A helix that mixes greasy side chains with charges of both signs poses a double problem: a binder has to cover the hydrophobic surface without stranding the charges beside it. The target here, an unassigned protein or possibly one domain of it, presented such a site to a nanobody. All structures and binding outcomes below are predictions, with no experimental measurements behind them.

Target sequence: MNEIQLTDHLVAHISAGSDYGRYRAKICEDGNFRESLYAMSLKRLKRKCEKYANRERKAIAYVATLKEES

Starting nanobody: QVQLVESGGGLVQAGGSLRLSCAASGFNFDNLLMNWFRRAPGKEREFVAAILWSTGRTFYTDSVQGRFTISRDHAKNTVSLQMNSLRPEDTAVYYCAAVDLDAEDPPDYWGQGTRVTVSA

Modelled complex:
Amino acid sequence: MNEIQLTDHLVAHISAGSDYGRYRAKICEDGNFRESLYAMSLKRLKRKCEKYANRERKAIAYVATLKEES
Amino acid sequence: QVQLVESGGGLVQAGGSLRLSCAASGFNFDNLLMNWFRRAPGKEREFVAAILWSTGRTFYTDSVQGRFTISRDHAKNTVSLQMNSLRPEDTAVYYCAAVDLDAEDPPDYWGQGTRVTVSA
């Protein structure tokens, strides 16, 4: 499994890492590269990816409330 | 100790550009959503733009979409608002604000504001 669908728009592509860590996740939004996350284990890398996605979801929800209030 | 300091406001003619900056210190940036709000004379504050520090995801209110760009600088711990194609209705005091998205009842952190005046 080389891909993780994090949200409707975010996908993590898992590969071998580099100097920054043994494993790499390339975060892409609708096919466009955003950034890479690294970890020494796949378990830690997947947790980093889920935190990334959770922050995105929280931000989207929060801003929606700000726009409704404006 | 947390601080937000805005700069870059001023007087500009319609159609012109300004760049606002917000220096942030003392924050844990992992879950920080940085915002720009504005308050026009006699009106309530309104949301302008936001950036999620950790991911770089940006958000804009409809009236500024395509004209304003929010960005972040990891090295300087700053957030910027590039305002292009300015209109008189963009005249306001602009505030930098921060919220920690993981906090259960997040305190609002606000800067002092920077005044932007757009003349016809």

Numbering is sequential along each chain and follows no antibody scheme. In the starting model, CDR1 met target R55, while CDR2 lay along the helix from target Y52 to V63 and reached E29 and R34 on the target's strands. CDR3 covered target K58, A59 and Y62, and the binder's framework residues F37, F47 and Y60 held the target's far end, from V63 to S70. Each variant was built on the best design so far, called the reference, and compared with it.

The first variant was L101K+D102I in CDR3, where the leucine had rested on target K58, A59 and Y62 and the aspartate had paired with K58. Against the target, it was predicted to perform on a par with the reference, and it was not kept. The new lysine found no steady partner, but the isoleucine took over the leucine's patch, which probably compensated.

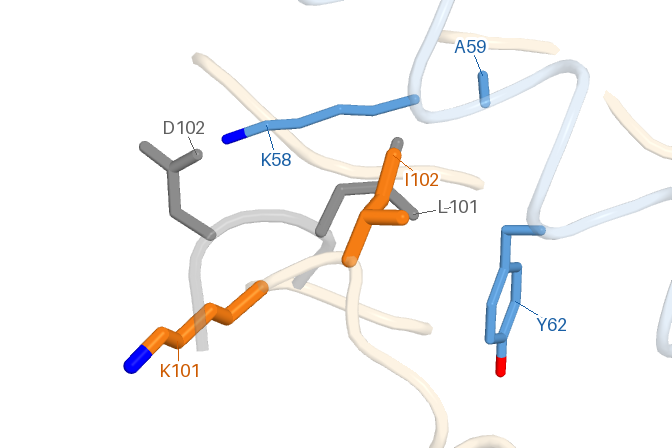
L101K+D102I near target K58, A59 and Y62, with the old binder laid onto the new pose, old side chains in gray, new ones in orange and target residues in blue. Here and below, any dashes link polar atoms that lie close in one sampled model; the description keeps to bonds found in a majority of the models.

N31E replaced a CDR1 asparagine that lay against target R55. In silico, affinity was about level with the reference, which stayed. The glutamate formed a salt bridge with that arginine, but binder S54 lost its hydrogen bond to it, so one polar contact may simply have replaced another.

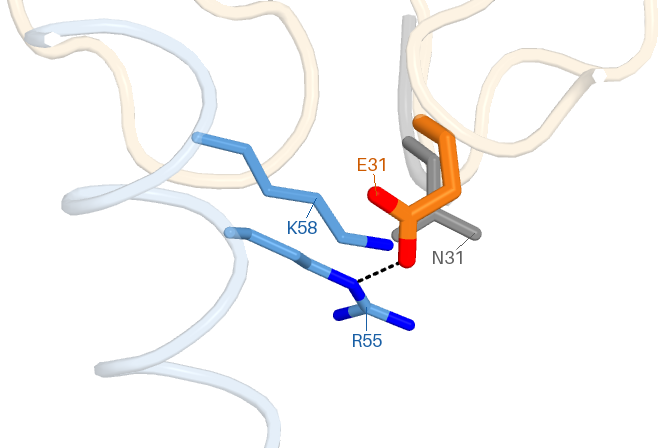
N31E beside target R55 and K58.

L52I+G56H altered CDR2, where the leucine touched target R55, E56 and A59 and the glycine grazed target R34. The variant was expected to roughly equal the reference in binding and was set aside. The isoleucine reached only target A59, and the histidine held nothing steadily. New contacts from binder L33 and L101 may have offset the losses.

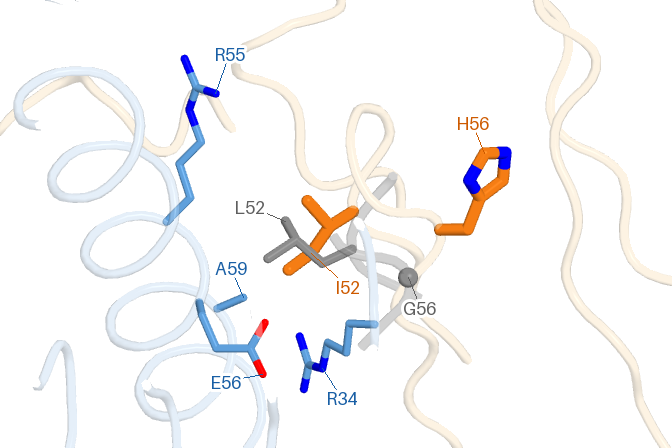
L52I+G56H with target R34, R55, E56 and A59.

T55D+F59T changed two well-connected CDR2 residues. The threonine had touched target Y52 and hydrogen-bonded to target E56 and R34, and the phenylalanine had covered target A59, I60 and V63. This form was predicted to perform far worse than the reference. It could not be placed on the target with confidence. A carboxylate beside target E56 and the loss of hydrophobic cover were both plausible causes.

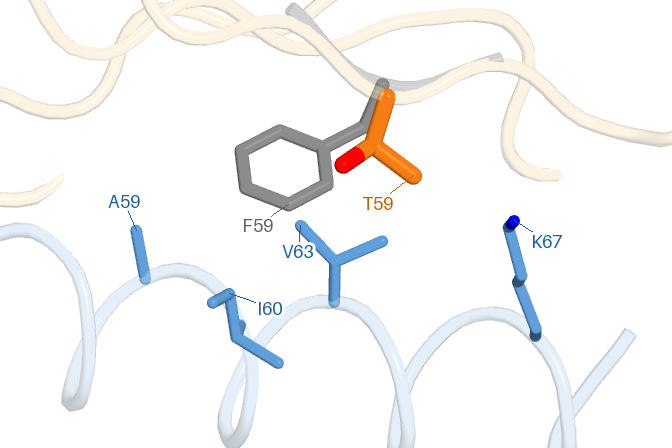
F59T near target A59, I60, V63 and K67, with the variant laid onto the earlier design's pose.

L52R put a positive charge where leucine had met target R55, E56 and A59. Computed affinity was on a par with the reference, so the leucine stayed. The arginine paired with target E56 and still touched A59, but binder T55 lost its hydrogen bond to the same glutamate, suggesting another even trade.

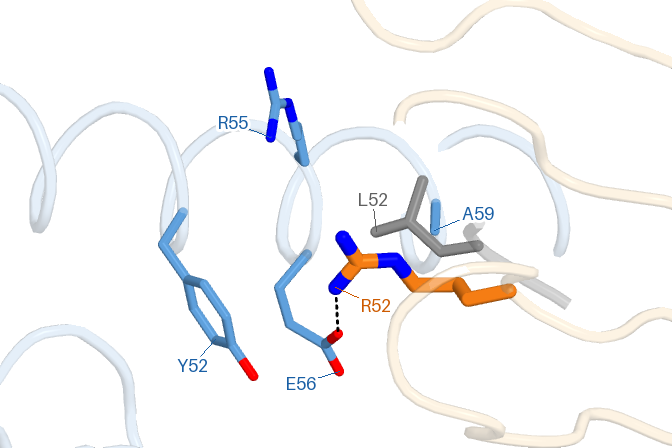
L52R among target Y52, R55, E56 and A59.

D108L removed a CDR3 carboxylate that only brushed target Y62. Given this substitution, the variant was expected to surpass the reference in binding, and it became the new reference. The leucine made equally little contact, so the interface did not explain the gain. Removing a charge from the edge of a hydrophobic surface, or changing how the loop sat, might have helped.

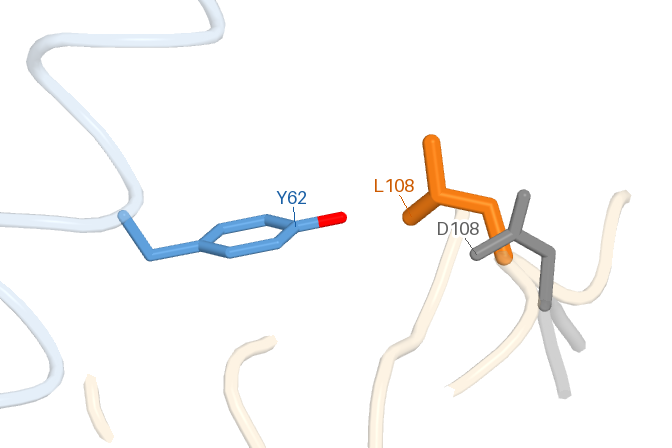
D108L near target Y62.

P106K replaced a CDR3 proline that had no steady hold on the target. This form was predicted to perform better than the reference and was carried forward along with D108L. The lysine lay against target Y62 and made a backbone hydrogen bond to it. No salt bridge appeared, so the benefit probably owed more to packing and to release from the proline ring than to charge.

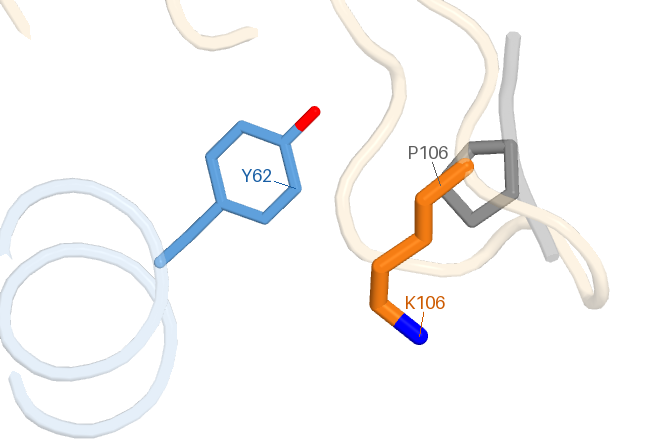
P106K beside target Y62.

S54F+L101Y introduced aromatics in place of a CDR2 serine touching target R55 and the CDR3 leucine on target K58, A59 and Y62. In silico, affinity declined relative to the reference. The tyrosine kept the leucine's partners, but the phenylalanine found none, and binder D30 and L52 also let go of target R55. A looser grip on that arginine may have been the cost.

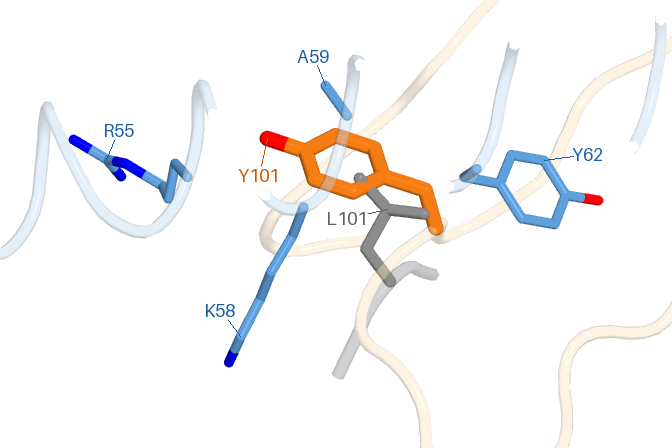
L101Y, from S54F+L101Y, with target R55, K58, A59 and Y62.

F59Y added a hydroxyl to the CDR2 ring covering target A59, I60 and V63. The variant was expected to fall short of the reference in binding. The tyrosine covered the same residues, although binder R57 no longer touched target I60. The hydroxyl probably fitted poorly here, whether through its polarity or its extra length.

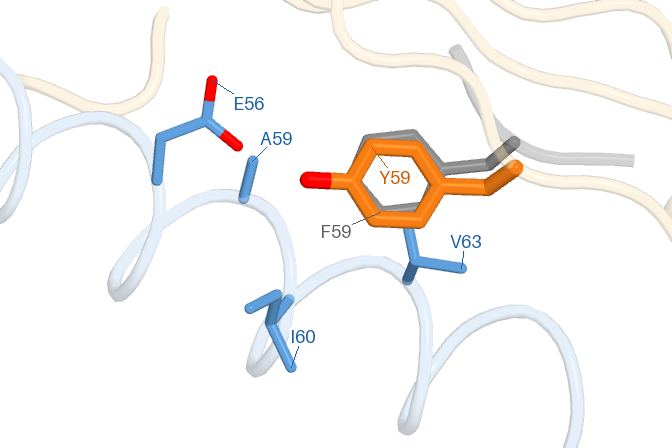
F59Y with target E56, A59, I60 and V63.

L101Y was then made alone, again replacing the leucine on target K58, A59 and Y62. It was predicted to perform worse than the reference. The tyrosine kept that packing and hydrogen-bonded to the backbone of target R55, yet binder D30, L52 and S54 lost their contacts with that arginine. The tyrosine thus imposed a penalty without S54F, perhaps because its bulk displaced its neighbours.

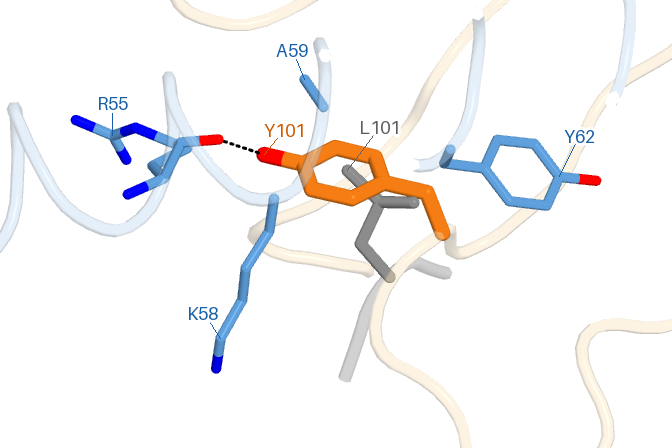
L101Y alone, with target R55, K58, A59 and Y62.

T55L+F59W enlarged the threonine on target Y52 and E56 and the phenylalanine on target A59, I60 and V63. Modelled affinity fell below that of the reference. Both new residues retained the packing, but leucine could not supply the threonine's hydrogen bond to target E56. That loss or the bulk of the indole could have been responsible.

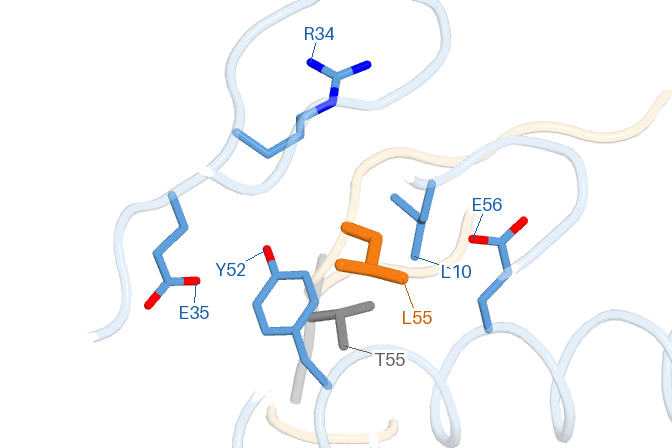
T55L among target L10, R34, E35, Y52 and E56.

K106P+L108N restored proline where lysine had engaged target Y62, and replaced the leucine that now skimmed target Y62 and L66. The variant was expected to bind less well than the reference. The asparagine gained a hydrogen bond to target Y62, while the proline had no steady contact. The result fitted the earlier preferences at both positions, without showing which mattered more.

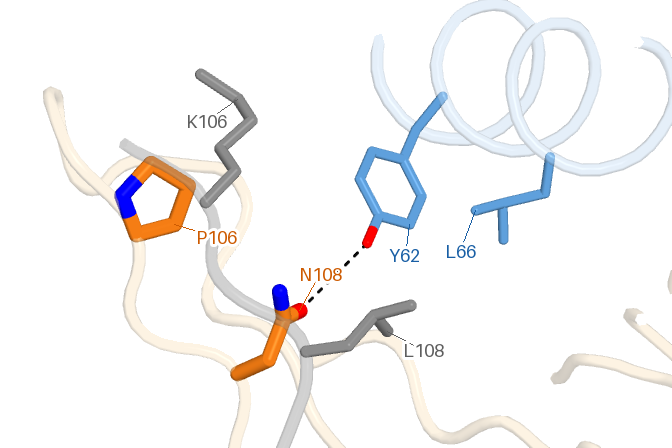
K106P+L108N near target Y62 and L66.

T55G removed the side chain that touched target Y52 and hydrogen-bonded to target E56. This form was predicted to perform about as well as the reference and was not adopted. The glycine only grazed target R34, E35 and Y52, and binder R57 lost its salt bridge to target E29. Binder N31 regained contact with target R55, but the contacts did not really explain the tolerance.

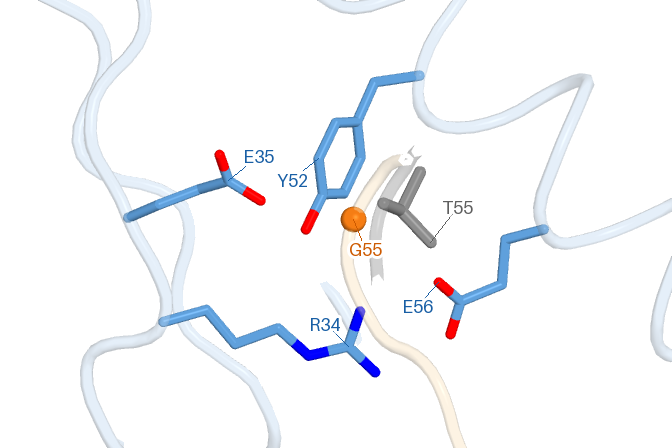
T55G with target R34, E35, Y52 and E56.

N31D+F59L changed the CDR1 asparagine, by now scarcely touching target R55, and the phenylalanine over target A59, I60 and V63. In silico, affinity improved over the reference, and both substitutions were carried forward. The aspartate formed a salt bridge with target R55, and the leucine covered target I60 and V63. Either the charge pair or the more compact hydrophobe could have helped, since neither substitution was tested alone.

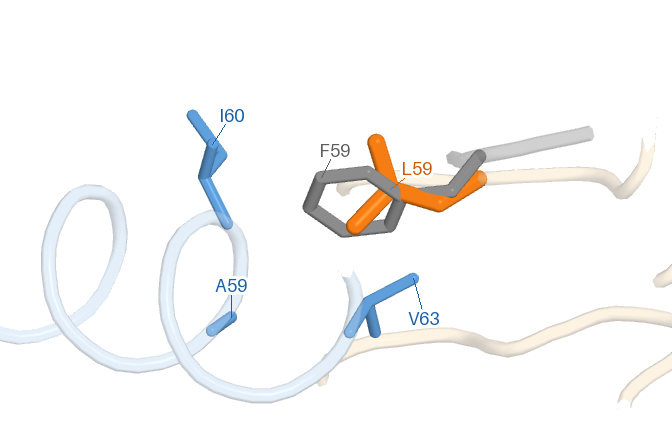
F59L against target A59, I60 and V63.

T55G was repeated on this new reference, where the threonine made a backbone hydrogen bond to target R34 as well as its contacts with target Y52 and E56. The variant was expected to fall far short of the reference in binding. The glycine merely brushed target R34, binder D30 released target R55, and binder K106 released target Y62. Perhaps CDR2 depended more on its threonine once the nearby phenylalanine had gone. A neutral result in one background evidently did not transfer to another.

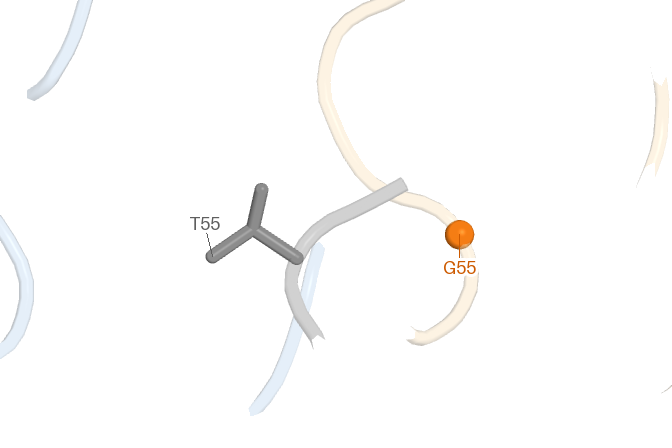
T55G, with the old binder laid onto the new pose and no target residue near enough to be drawn.

N35R lengthened a residue at the end of CDR1 that lay just within reach of target L66. This form was predicted to perform far worse than the reference. No reliable binding geometry emerged, so one could only suspect that a long, charged side chain had no room beside that hydrophobic surface.

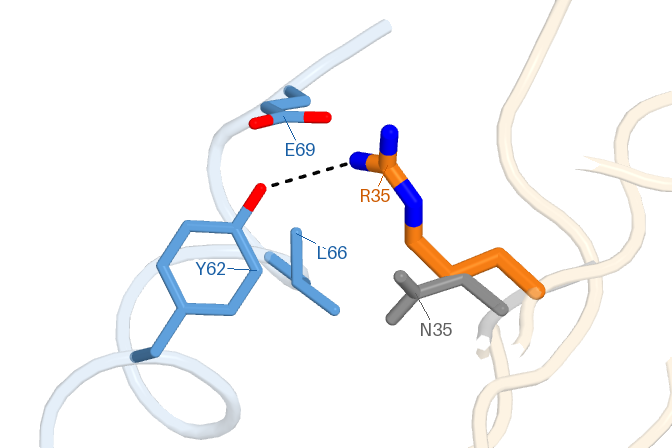
N35R near target Y62, L66 and E69.

L59Y put a phenol where the CDR2 leucine covered target I60 and V63. Computed affinity dropped steeply relative to the reference. The tyrosine kept those partners and added target A59, and binder D31 gained a salt bridge to target K58, so lost contacts were not the explanation. As with F59Y, a long ring with a polar tip seemed ill suited to this patch.

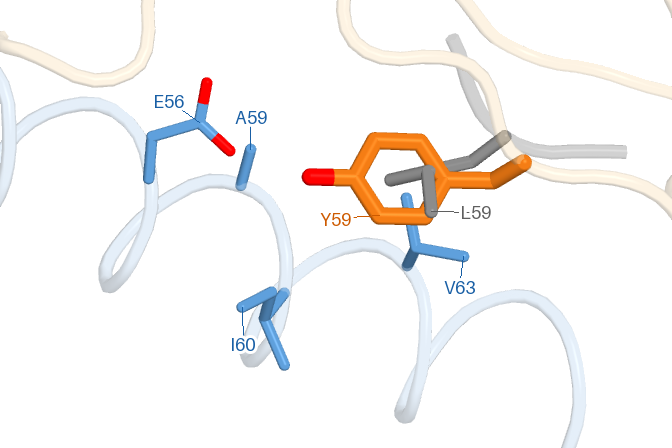
L59Y with target E56, A59, I60 and V63.

R57H+L108G replaced the CDR2 arginine that bridged target E29 and E56, close to the like-charged target R34, and the CDR3 leucine skimming target Y62 and L66. The variant was expected to bind far more weakly than the reference. The histidine hydrogen-bonded to target R34 and E56 but formed no salt bridge, and the glycine had no steady contact. Losing the charge pairs was a likely cause, though a more flexible CDR3 may have contributed.

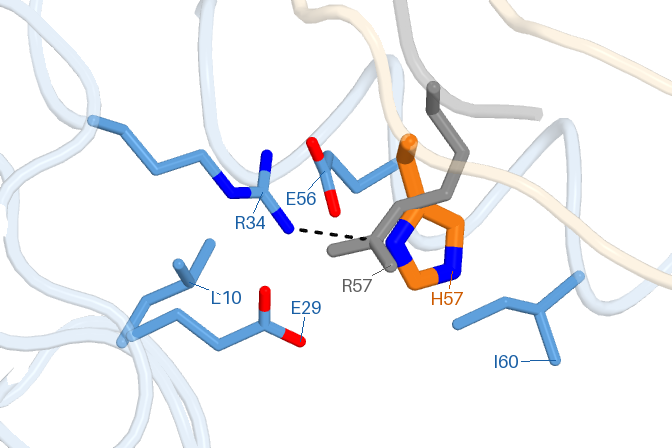
R57H among target L10, E29, R34, E56 and I60.

L52Y placed an aromatic ring where the CDR2 leucine rested on target R55 and A59. It was predicted to perform far worse than the reference. The complex could not be modelled with confidence. Since isoleucine and the flexible arginine had been tolerated in an earlier background, the broad, rigid ring may have been too much for the space against the helix.

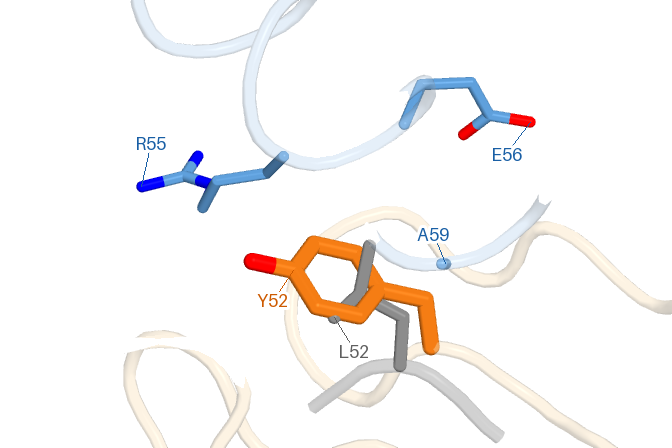
L52Y near target R55, E56 and A59.

The best design overall was N31D+F59L+P106K+D108L. It was predicted to bind far better than the start, with moderate confidence in its modelled interface.

Final nanobody: QVQLVESGGGLVQAGGSLRLSCAASGFNFDDLLMNWFRRAPGKEREFVAAILWSTGRTLYTDSVQGRFTISRDHAKNTVSLQMNSLRPEDTAVYYCAAVDLDAEDKPLYWGQGTRVTVSA

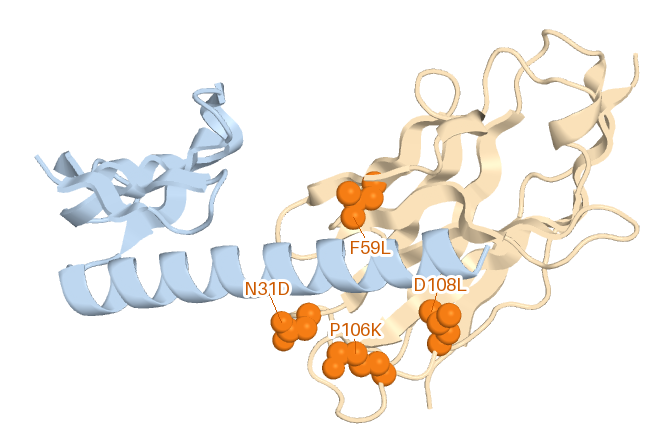
The whole final complex, with the target in pale blue, the binder in pale orange and side chains that differ from the start as orange spheres.

Taken together, the predictions favored moderately sized hydrophobes along the target helix, with complementary charges around them. On the binder, that meant leucine at 52 over target R55 and A59, at 59 over target I60 and V63, and at 101 over target K58, A59 and Y62. Binder L33, V99 and K106 also gathered around target Y62, with lysine preferred to proline at 106 and leucine to aspartate at nearby 108. Binder F37, F47 and Y60 held the end of the helix but were never varied.

At the polar rim, the favored design paired binder D31 with target R55, binder D102 with target K58, and binder R57 with target E29 and E56, although the worth of each pair was not isolated. It also kept a small hydrogen-bonding side chain, binder T55, beside target E56. The predictions argued against tyrosine at binder positions 52, 59 and 101, arginine at 35 and, in the final background, glycine at 55. They gave little reward for a new hydrogen bond or salt bridge that came at the expense of existing contacts.